User: The target is a YdhG-like domain-containing protein from Pseudooceanicola.

Target sequence: MRSEATHIDDYLAELSAEQRDIVASLRHLVHAHLPQGWDETMNWGMISYDIPLEKSGKTYNGKPLMFAAIGAQKHHVGLYLCGLYCKADRKAAFEAAYTASGRKLDMGKSCLRIRHKDQIDPDSIAQALSAVTVEEFIEASRR

Starting minibinder: QELSKKELIKLALKMYKEFPGEVEDFLEDYKSLGESKEKLLSKMSPEKIGEIIYQVSQVNIAARKWLKRQGVKIEFKEKDGKEVFRFYLQ

Predicted structure:
């Protein structure tokens, strides 16, 4: 069941201790490395990093573009790197760096899946977070 | 021309064919062992099916563009303090 929380603190209170710790670690990395141009909010059961409409202009559905997101699922926490998935060469570089760290890479079509905190490779995630700017993502959304 | 529940199920199944990983990610919490996607979706409310379609379109630009090409329009309305999705064919 998706969270109905409208405030991040309420969302965090719903999570298991392990999931909360993973989410906190990922939030720290997002704040440190995701290129500027977003607002952090709750968006349909996820912590979402949305590009304001003032910056992107009109969108297909009238909602801000989701640049990244963190969502706790039944068996993992998902880190959604929306910009990275639009840039095949940068996605491949991230995958190679993560694999070289020796940690398990569990990457779906839409997200990096984290089941345990020790699977987090901060350097590789920082690289992925910084790989695509807000401006690049807006341009990709228009094409 | 608001989509009925049956039409939303068809749309979600078409989206699953094009973007299976994304749709499965958002269905993971609802799965039963051995349950078909059609049977799983039929147990859901139209609002939950719409949430899945919306979420896939949010996390994947290609899925968003695909949805637009299907002639689908999404409108958001407030009902009882909550945001609800309405899906229309153009």
């Amino acid at each position: 069941m998706r969270s109905e929380a409208t405030h991040i603190d309420d969302y965090l209170a719903e999570l298991s201790a392990e999931q909360r710790d993973i989410v906190a670690s990922l939030r720290h990395l997002v704040h440190a490395h995701l290129p500027q141009g977003w607002d952090e909010t709750m968006n349909w059961g996820m912590i979402s990093y949305d590009i304001p409409l003032e910056k992107s202009g009109k969108t297909y559905n009238g909602k801000p573009l989701m640049f990244a997101a963190i969502g706790a699922q039944k068996h993992h926490v998902g880190l959604y790197l929306c910009g990275l998935y639009c840039k095949a060469d940068r996605k491949a570089a991230f995958e190679a760096a993560y694999t070289a760290s020796g940690r398990k890479l569990d990457m779906g079509k839409s997200c990096l899946r984290i089941r345990h905190k020790d699977q987090i490779d901060p350097d590789s995630i920082a690289q992925a977070l910084s790989a695509v700017t807000v401006e690049e993502f807006i341009e990709a959304s228009r094409r | 021309q608001e989509l009925s529940k049956k039409e939303l199920i068809k749309l979600a199944l078409k989206m699953y064919k094009e973007f299976p990983g994304e749709v499965e990610d958002f269905l993971e919490d609802y799965k039963s062992l051995g349950e078909s996607k059609e049977k799983l979706l039929s147990k859901m409310s139209p609002e939950k099916i719409g949430e899945i379609i919306y979420q896939v379109s949010q996390v994947n630009i290609a899925a968003r563009k695909w949805l637009k090409r299907q002639g689908v329009k999404i409108e958001f309305k407030e009902k009882d303090g909550k945001e609800v999705f309405r899906f229309y064919l153009q």

All structures and binding changes here are computed predictions, unconfirmed by measurement.

The first candidate is G21A/R69E/F76K. Binder G21 in helix 2 grazes target K109, R69 in helix 5 has no stable partner, and F76 in strand 1 lies against target N61 and K63. Does this variant enhance predicted binding?

Reply: No, it reduces predicted binding. A21 only brushes the target, while K76 puts a positive charge near target K63. Repulsion could contribute, but the edits are not separated.

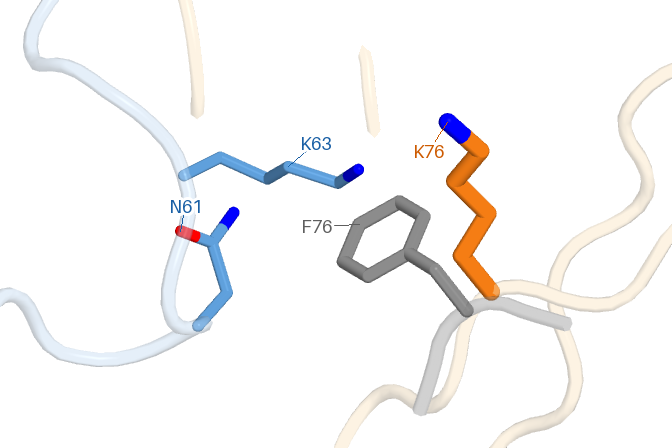
F76K beside target N61 and K63, with the old side chain gray, the new one orange and target residues blue. Each close-up shows one of several predicted models, with close polar atoms joined by dashes; the text follows the consensus of the predictions, so the two can differ.

User: Binder R64 in helix 5 skims target Y60 and L65, and K82 in strand 2 salt-bridges target E4. Does R64H/K82V make the modelled binding better?

Reply: No, modelled binding stays about the same. H64 settles against target Y60 and V82 loses the bridge, changes that may be minor or may cancel.

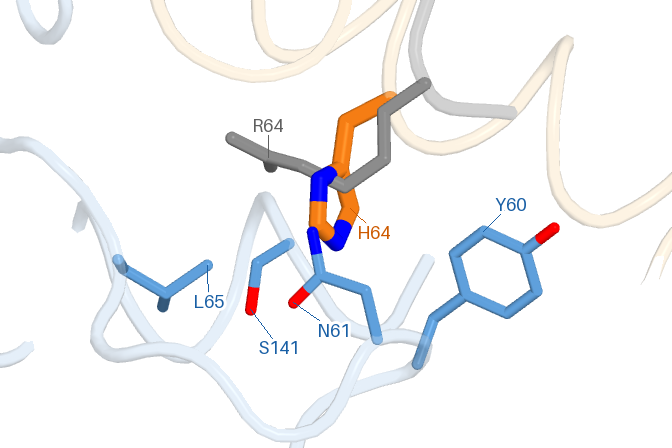
R64H with target Y60, N61, L65 and S141.

User: Binder K68 in helix 5 rests on target Y60. Should I expect K68I to boost binding?

Reply: No, expect little change. Isoleucine still meets target Y60, apparently replacing lysine's hydrocarbon stretch adequately, although binder V72 loses its backbone hydrogen bond to that tyrosine.

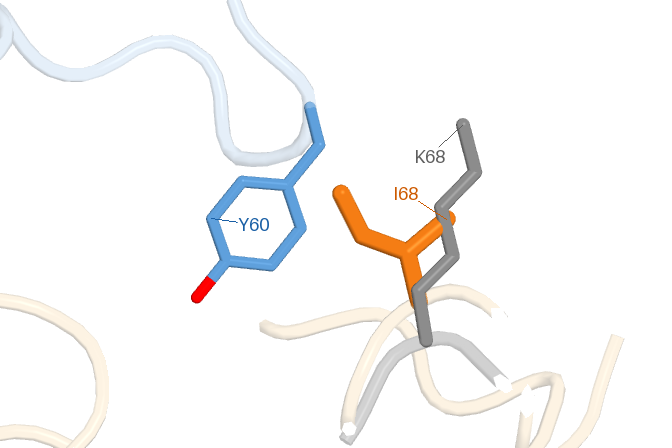
K68I beside target Y60.

User: Binder E51 in helix 4 salt-bridges target R2 and touches W44. The binder's loop residue N60 has no lasting contact, and its R64 skims target Y60 and L65. Does E51R/N60S/R64Q enhance predicted binding?

Reply: Yes, it enhances predicted binding and becomes the working design. R51 keeps target W44 but loses the bridge, S60 stays unengaged, and Q64 leans on target Y60. Binder Q58 gains a hydrogen bond to the target's P64 backbone, and V59 reaches target M46. A closer fit may outweigh the lost bridge, though no single edit earns the credit.

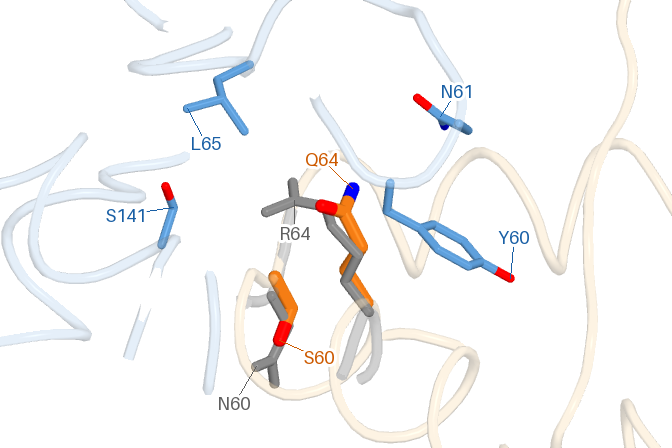
R64Q and N60S with target Y60, N61, L65 and S141.

User: Binder E28 in helix 2 and Q55 in helix 4 hydrogen-bond to the target backbone at K74 and W44, respectively. K73 in the binder's strand 1 grazes target Y60. Does E28T/Q55M/K73Y improve modelled binding?

Reply: No, it is predicted to stay about the same. M55 nestles among target N43, W44 and M46, while T28 and Y73 make only glancing contact. The new packing may offset the lost hydrogen bonds.

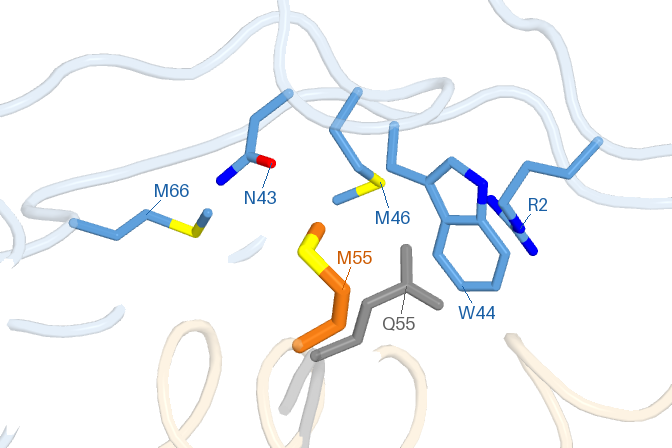
Q55M with target R2, N43, W44, M46 and M66.

User: Binder E22 in helix 2 contacts target K109 and S110, Q55 bonds to target W44, and F76 meets target N61 and K63. Should I expect E22W/Q55E/F76W to boost binding?

Reply: No, expect a decline. W22 adds contact with target Y85, but E55 loses the backbone hydrogen bond and W76 leaves target N61. Glutamate lacks glutamine's side-chain donor, which may be part of the cost.

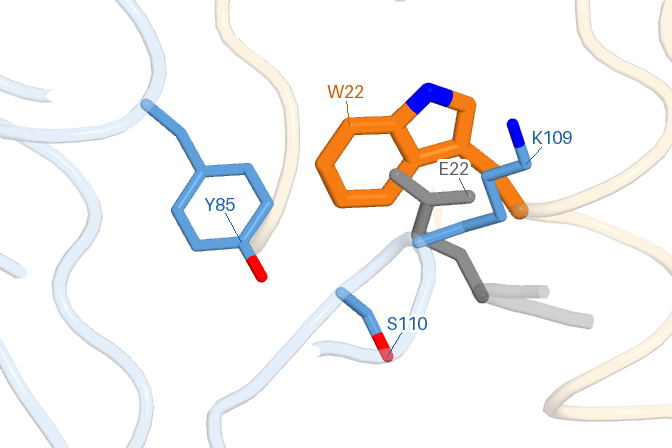
E22W with target Y85, K109 and S110.

User: Binder L67 in helix 5 touches target Y60, and I74 in strand 1 touches target Y60 and N61. Does L67W/I74L enhance computed binding?

Reply: No, it reduces computed binding. W67 stays on target Y60, but L74 merely brushes target N61, and binder Q58 swaps its bonds to target N61 and P64 for one to N43. This target loop seems sensitive to side-chain shape.

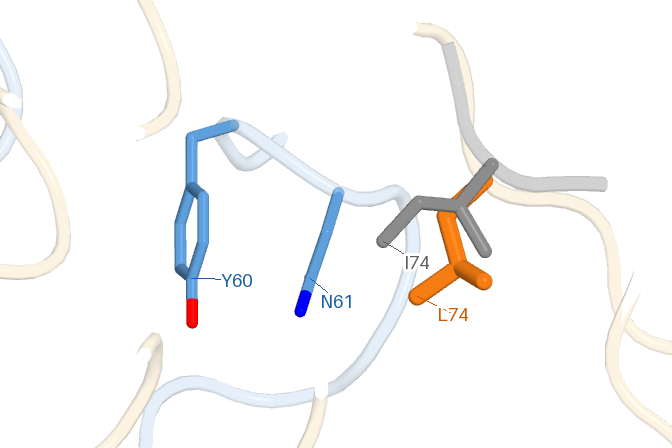
I74L beside target Y60 and N61.

User: With binder I74 against target Y60 and N61, and F76 against target N61 and K63, does I74Y/F76Q make predicted binding better?

Reply: No, it is predicted to bind worse. Y74 and Q76 hydrogen-bond to target N61 and K63, respectively, but binder L67 leaves target Y60 and binder E83 loses its salt bridge to target K63. The new bonds apparently fail to repay those losses.

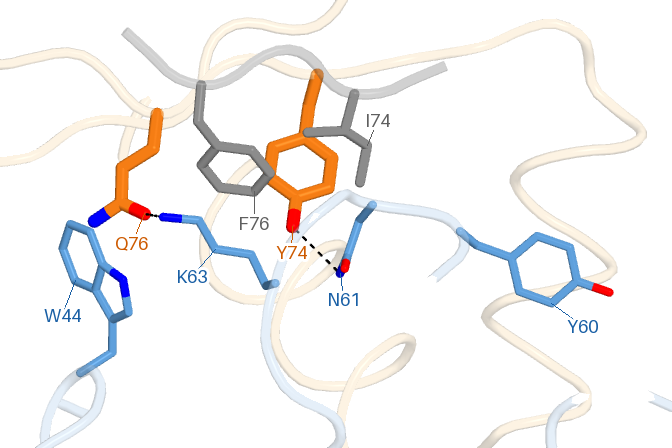
I74Y and F76Q with target W44, Y60, N61 and K63.

User: Binder Y54 in helix 4 sits against target W44. Should I expect Y54A to boost binding?

Reply: Yes, a boost is predicted, and Y54A joins the working design. A54 still touches target W44, which binder Q58 now reaches too. Farther away, binder F19 and E22 gain interactions with target K109, although contacts with target M46 are lost. Removing the ring probably lets the binder seat better.

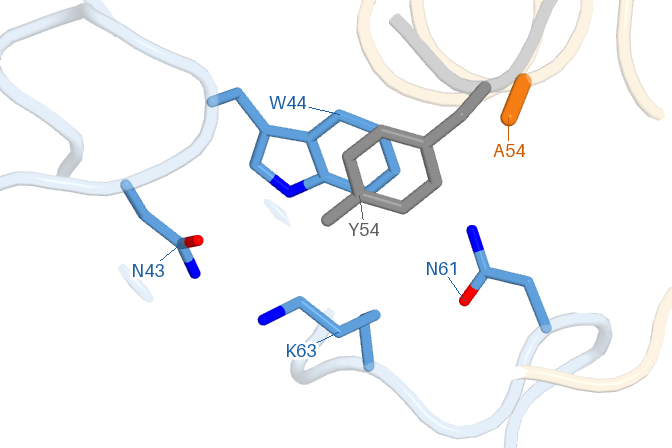
Y54A with target N43, W44, N61 and K63.

User: Binder D25 in helix 2 salt-bridges target R113, R51 lies near like-charged target R2, and E83 in strand 2 pairs with target K63. Does D25T/R51E/E83R enhance predicted binding?

Reply: No, predicted binding is essentially unaltered. T25 meets target Q73, E51 grazes target R2, and R83 finds no steady partner. Relieving the repulsion may balance the lost bridges.

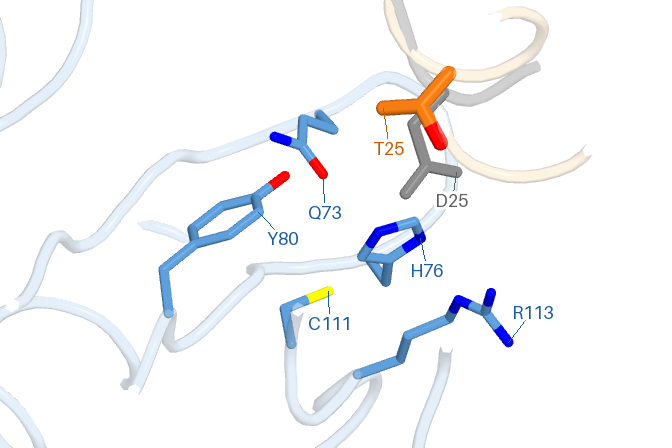
D25T with target Q73, H76, Y80, C111 and R113.

User: Binder Q58 in helix 4 touches target W44 and M66 and hydrogen-bonds to target N61 and the P64 backbone. Binder E83 pairs with target K63. Does Q58L/E83H improve modelled binding?

Reply: No, modelled binding is far worse. Both new side chains contact target W44, but those hydrogen bonds and the salt bridge disappear. Since E83R is tolerated in the previous candidate, losing the glutamine's amide is the likelier cause, though it is not isolated.

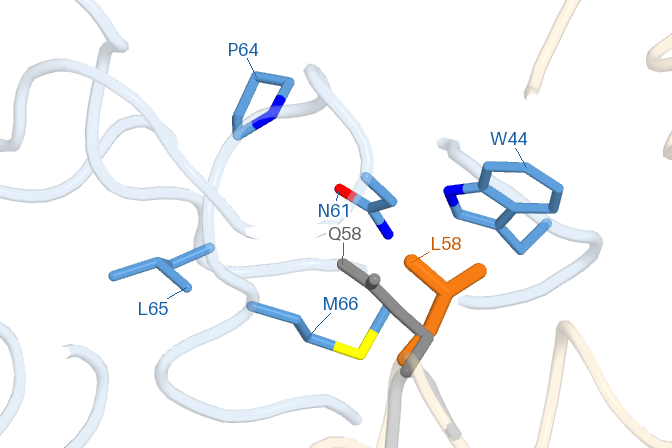
Q58L with target W44, N61, P64, L65 and M66.

User: Binder G21 now skims target R113, and F76 rests on target K63. Should I expect G21A/F76K to boost binding?

Reply: Yes, expect a boost, and both edits enter the working design. The A21 backbone hydrogen-bonds to target R113, K76 lies along target G62 and K63, and binder E22 gains contacts with target G108 and C111. Alanine may steady helix 2. The first candidate contains this same pair, so its decline could reflect R69E or the different background.

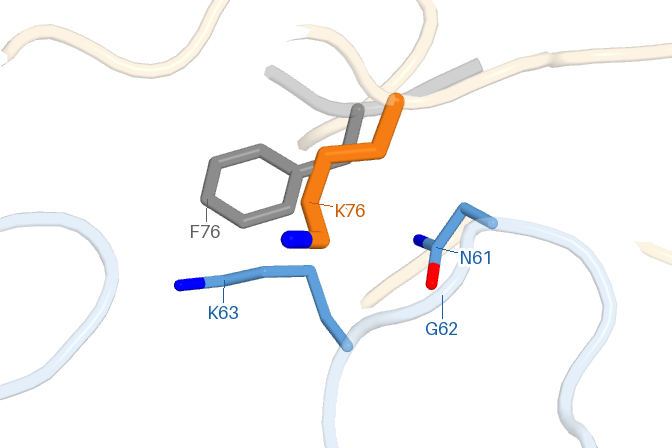
F76K with target N61, G62 and K63.

User: Binder L40 in helix 3 has no lasting target contact, while Q55 touches target W44 and bonds to its backbone. Does L40A/Q55M enhance computed binding?

Reply: No, computed binding is about the same. A40 remains unengaged, and M55 presses against target R2 and W44. Again, methionine's packing seems to compensate for the hydrogen bond.

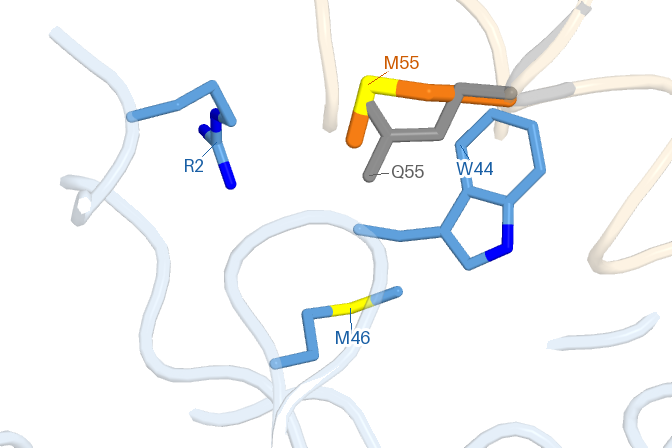
Q55M with target R2, W44 and M46.

User: Binder F19, in a loop, leans on target K109. Does F19L make predicted binding better?

Reply: No, it is predicted to bind far worse. L19 loses steady contact, the binder shifts, and its A21 and E22 lose hydrogen bonds to target R113 and K109, respectively. The broad ring probably holds this region in place against lysine's side chain in a way leucine cannot.

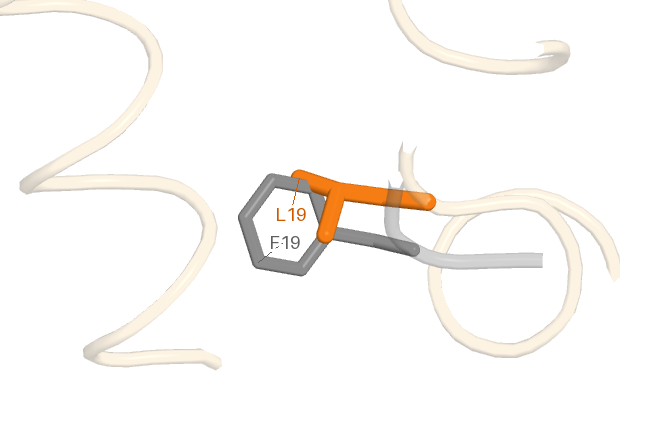
F19L, with the old binder laid onto the new pose and no target residue near enough to draw.

User: Binder S32, in a loop, has no stable partner, and A62 in helix 5 touches target Y85. Should I expect S32K/A62L to boost binding?

Reply: No, expect no real change. K32 stays free, and L62 keeps target Y85 while binder I61 loses it. The extra bulk seems only to redistribute contact.

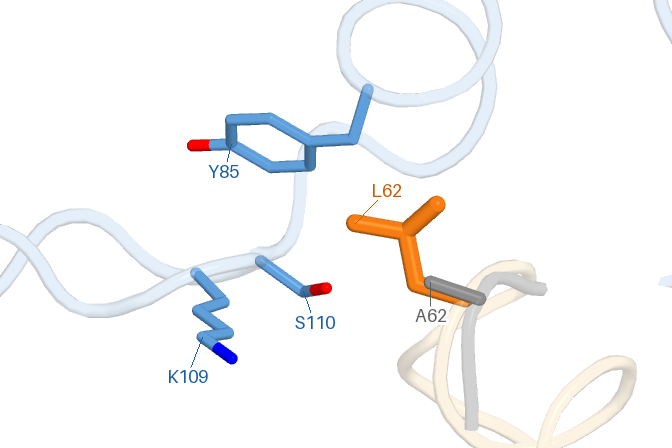
A62L with target Y85, K109 and S110.

User: Binder E22 hydrogen-bonds to the target backbone at K109, S110 and C111. Its helix neighbor E24 grazes target R113, and binder K76 contacts target G62 and K63. Does E22R/E24R/K76R enhance predicted binding?

Reply: No, it greatly reduces predicted binding. R22 loses those bonds and approaches target R113, R24 has no steady contact, and R76 sits near target K63. Lost acceptors and positive charges facing each other probably both hurt, though the edits' shares are unknown.

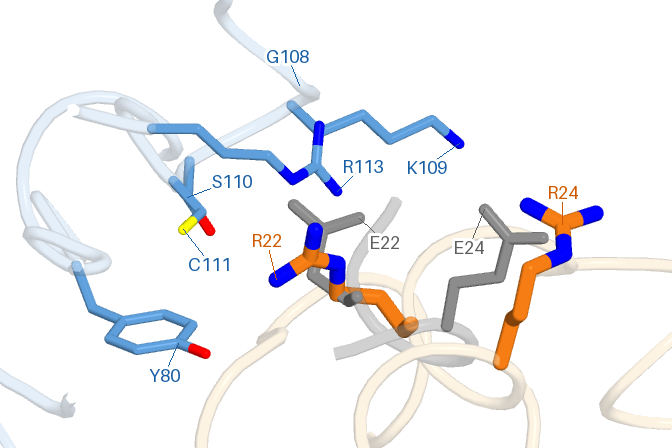
E22R and E24R with target Y80, G108, K109, S110, C111 and R113.

User: Which design comes out best overall?

Reply: The working design carrying G21A/E51R/Y54A/N60S/R64Q/F76K. It is predicted to bind far better than the start, with a confidently modelled interface.

Final sequence: QELSKKELIKLALKMYKEFPAEVEDFLEDYKSLGESKEKLLSKMSPEKIGRIIAQVSQVSIAAQKWLKRQGVKIEKKEKDGKEVFRFYLQ

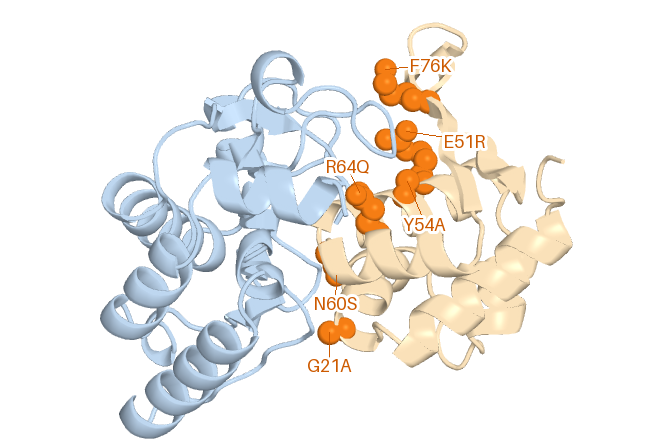
The whole final complex, with the target pale blue, the binder pale orange and side chains that differ from the start as orange spheres.

User: What does this target want from a binder?

Reply: The predictions favor phenylalanine at binder position 19 against target K109, and a small side chain at 54 beside target W44. Single edits support both.

Combined edits suggest keeping glutamine at binder 58 to bond with target N61 and P64, glutamate at 22 for the target's K109 to C111 backbone, and binder L67 and I74 around target Y60. Alanine at 21 and lysine at 76 are favored together in the later background. Binder F26 and V59 against target Y80, and I61 against target Y85 and F137, supply hydrophobic contact, though no candidate varies them.

The predictions disfavor arginines facing target R113, shrinking binder F19 to leucine, and giving up the hydrogen bonds of binder E22 or Q58.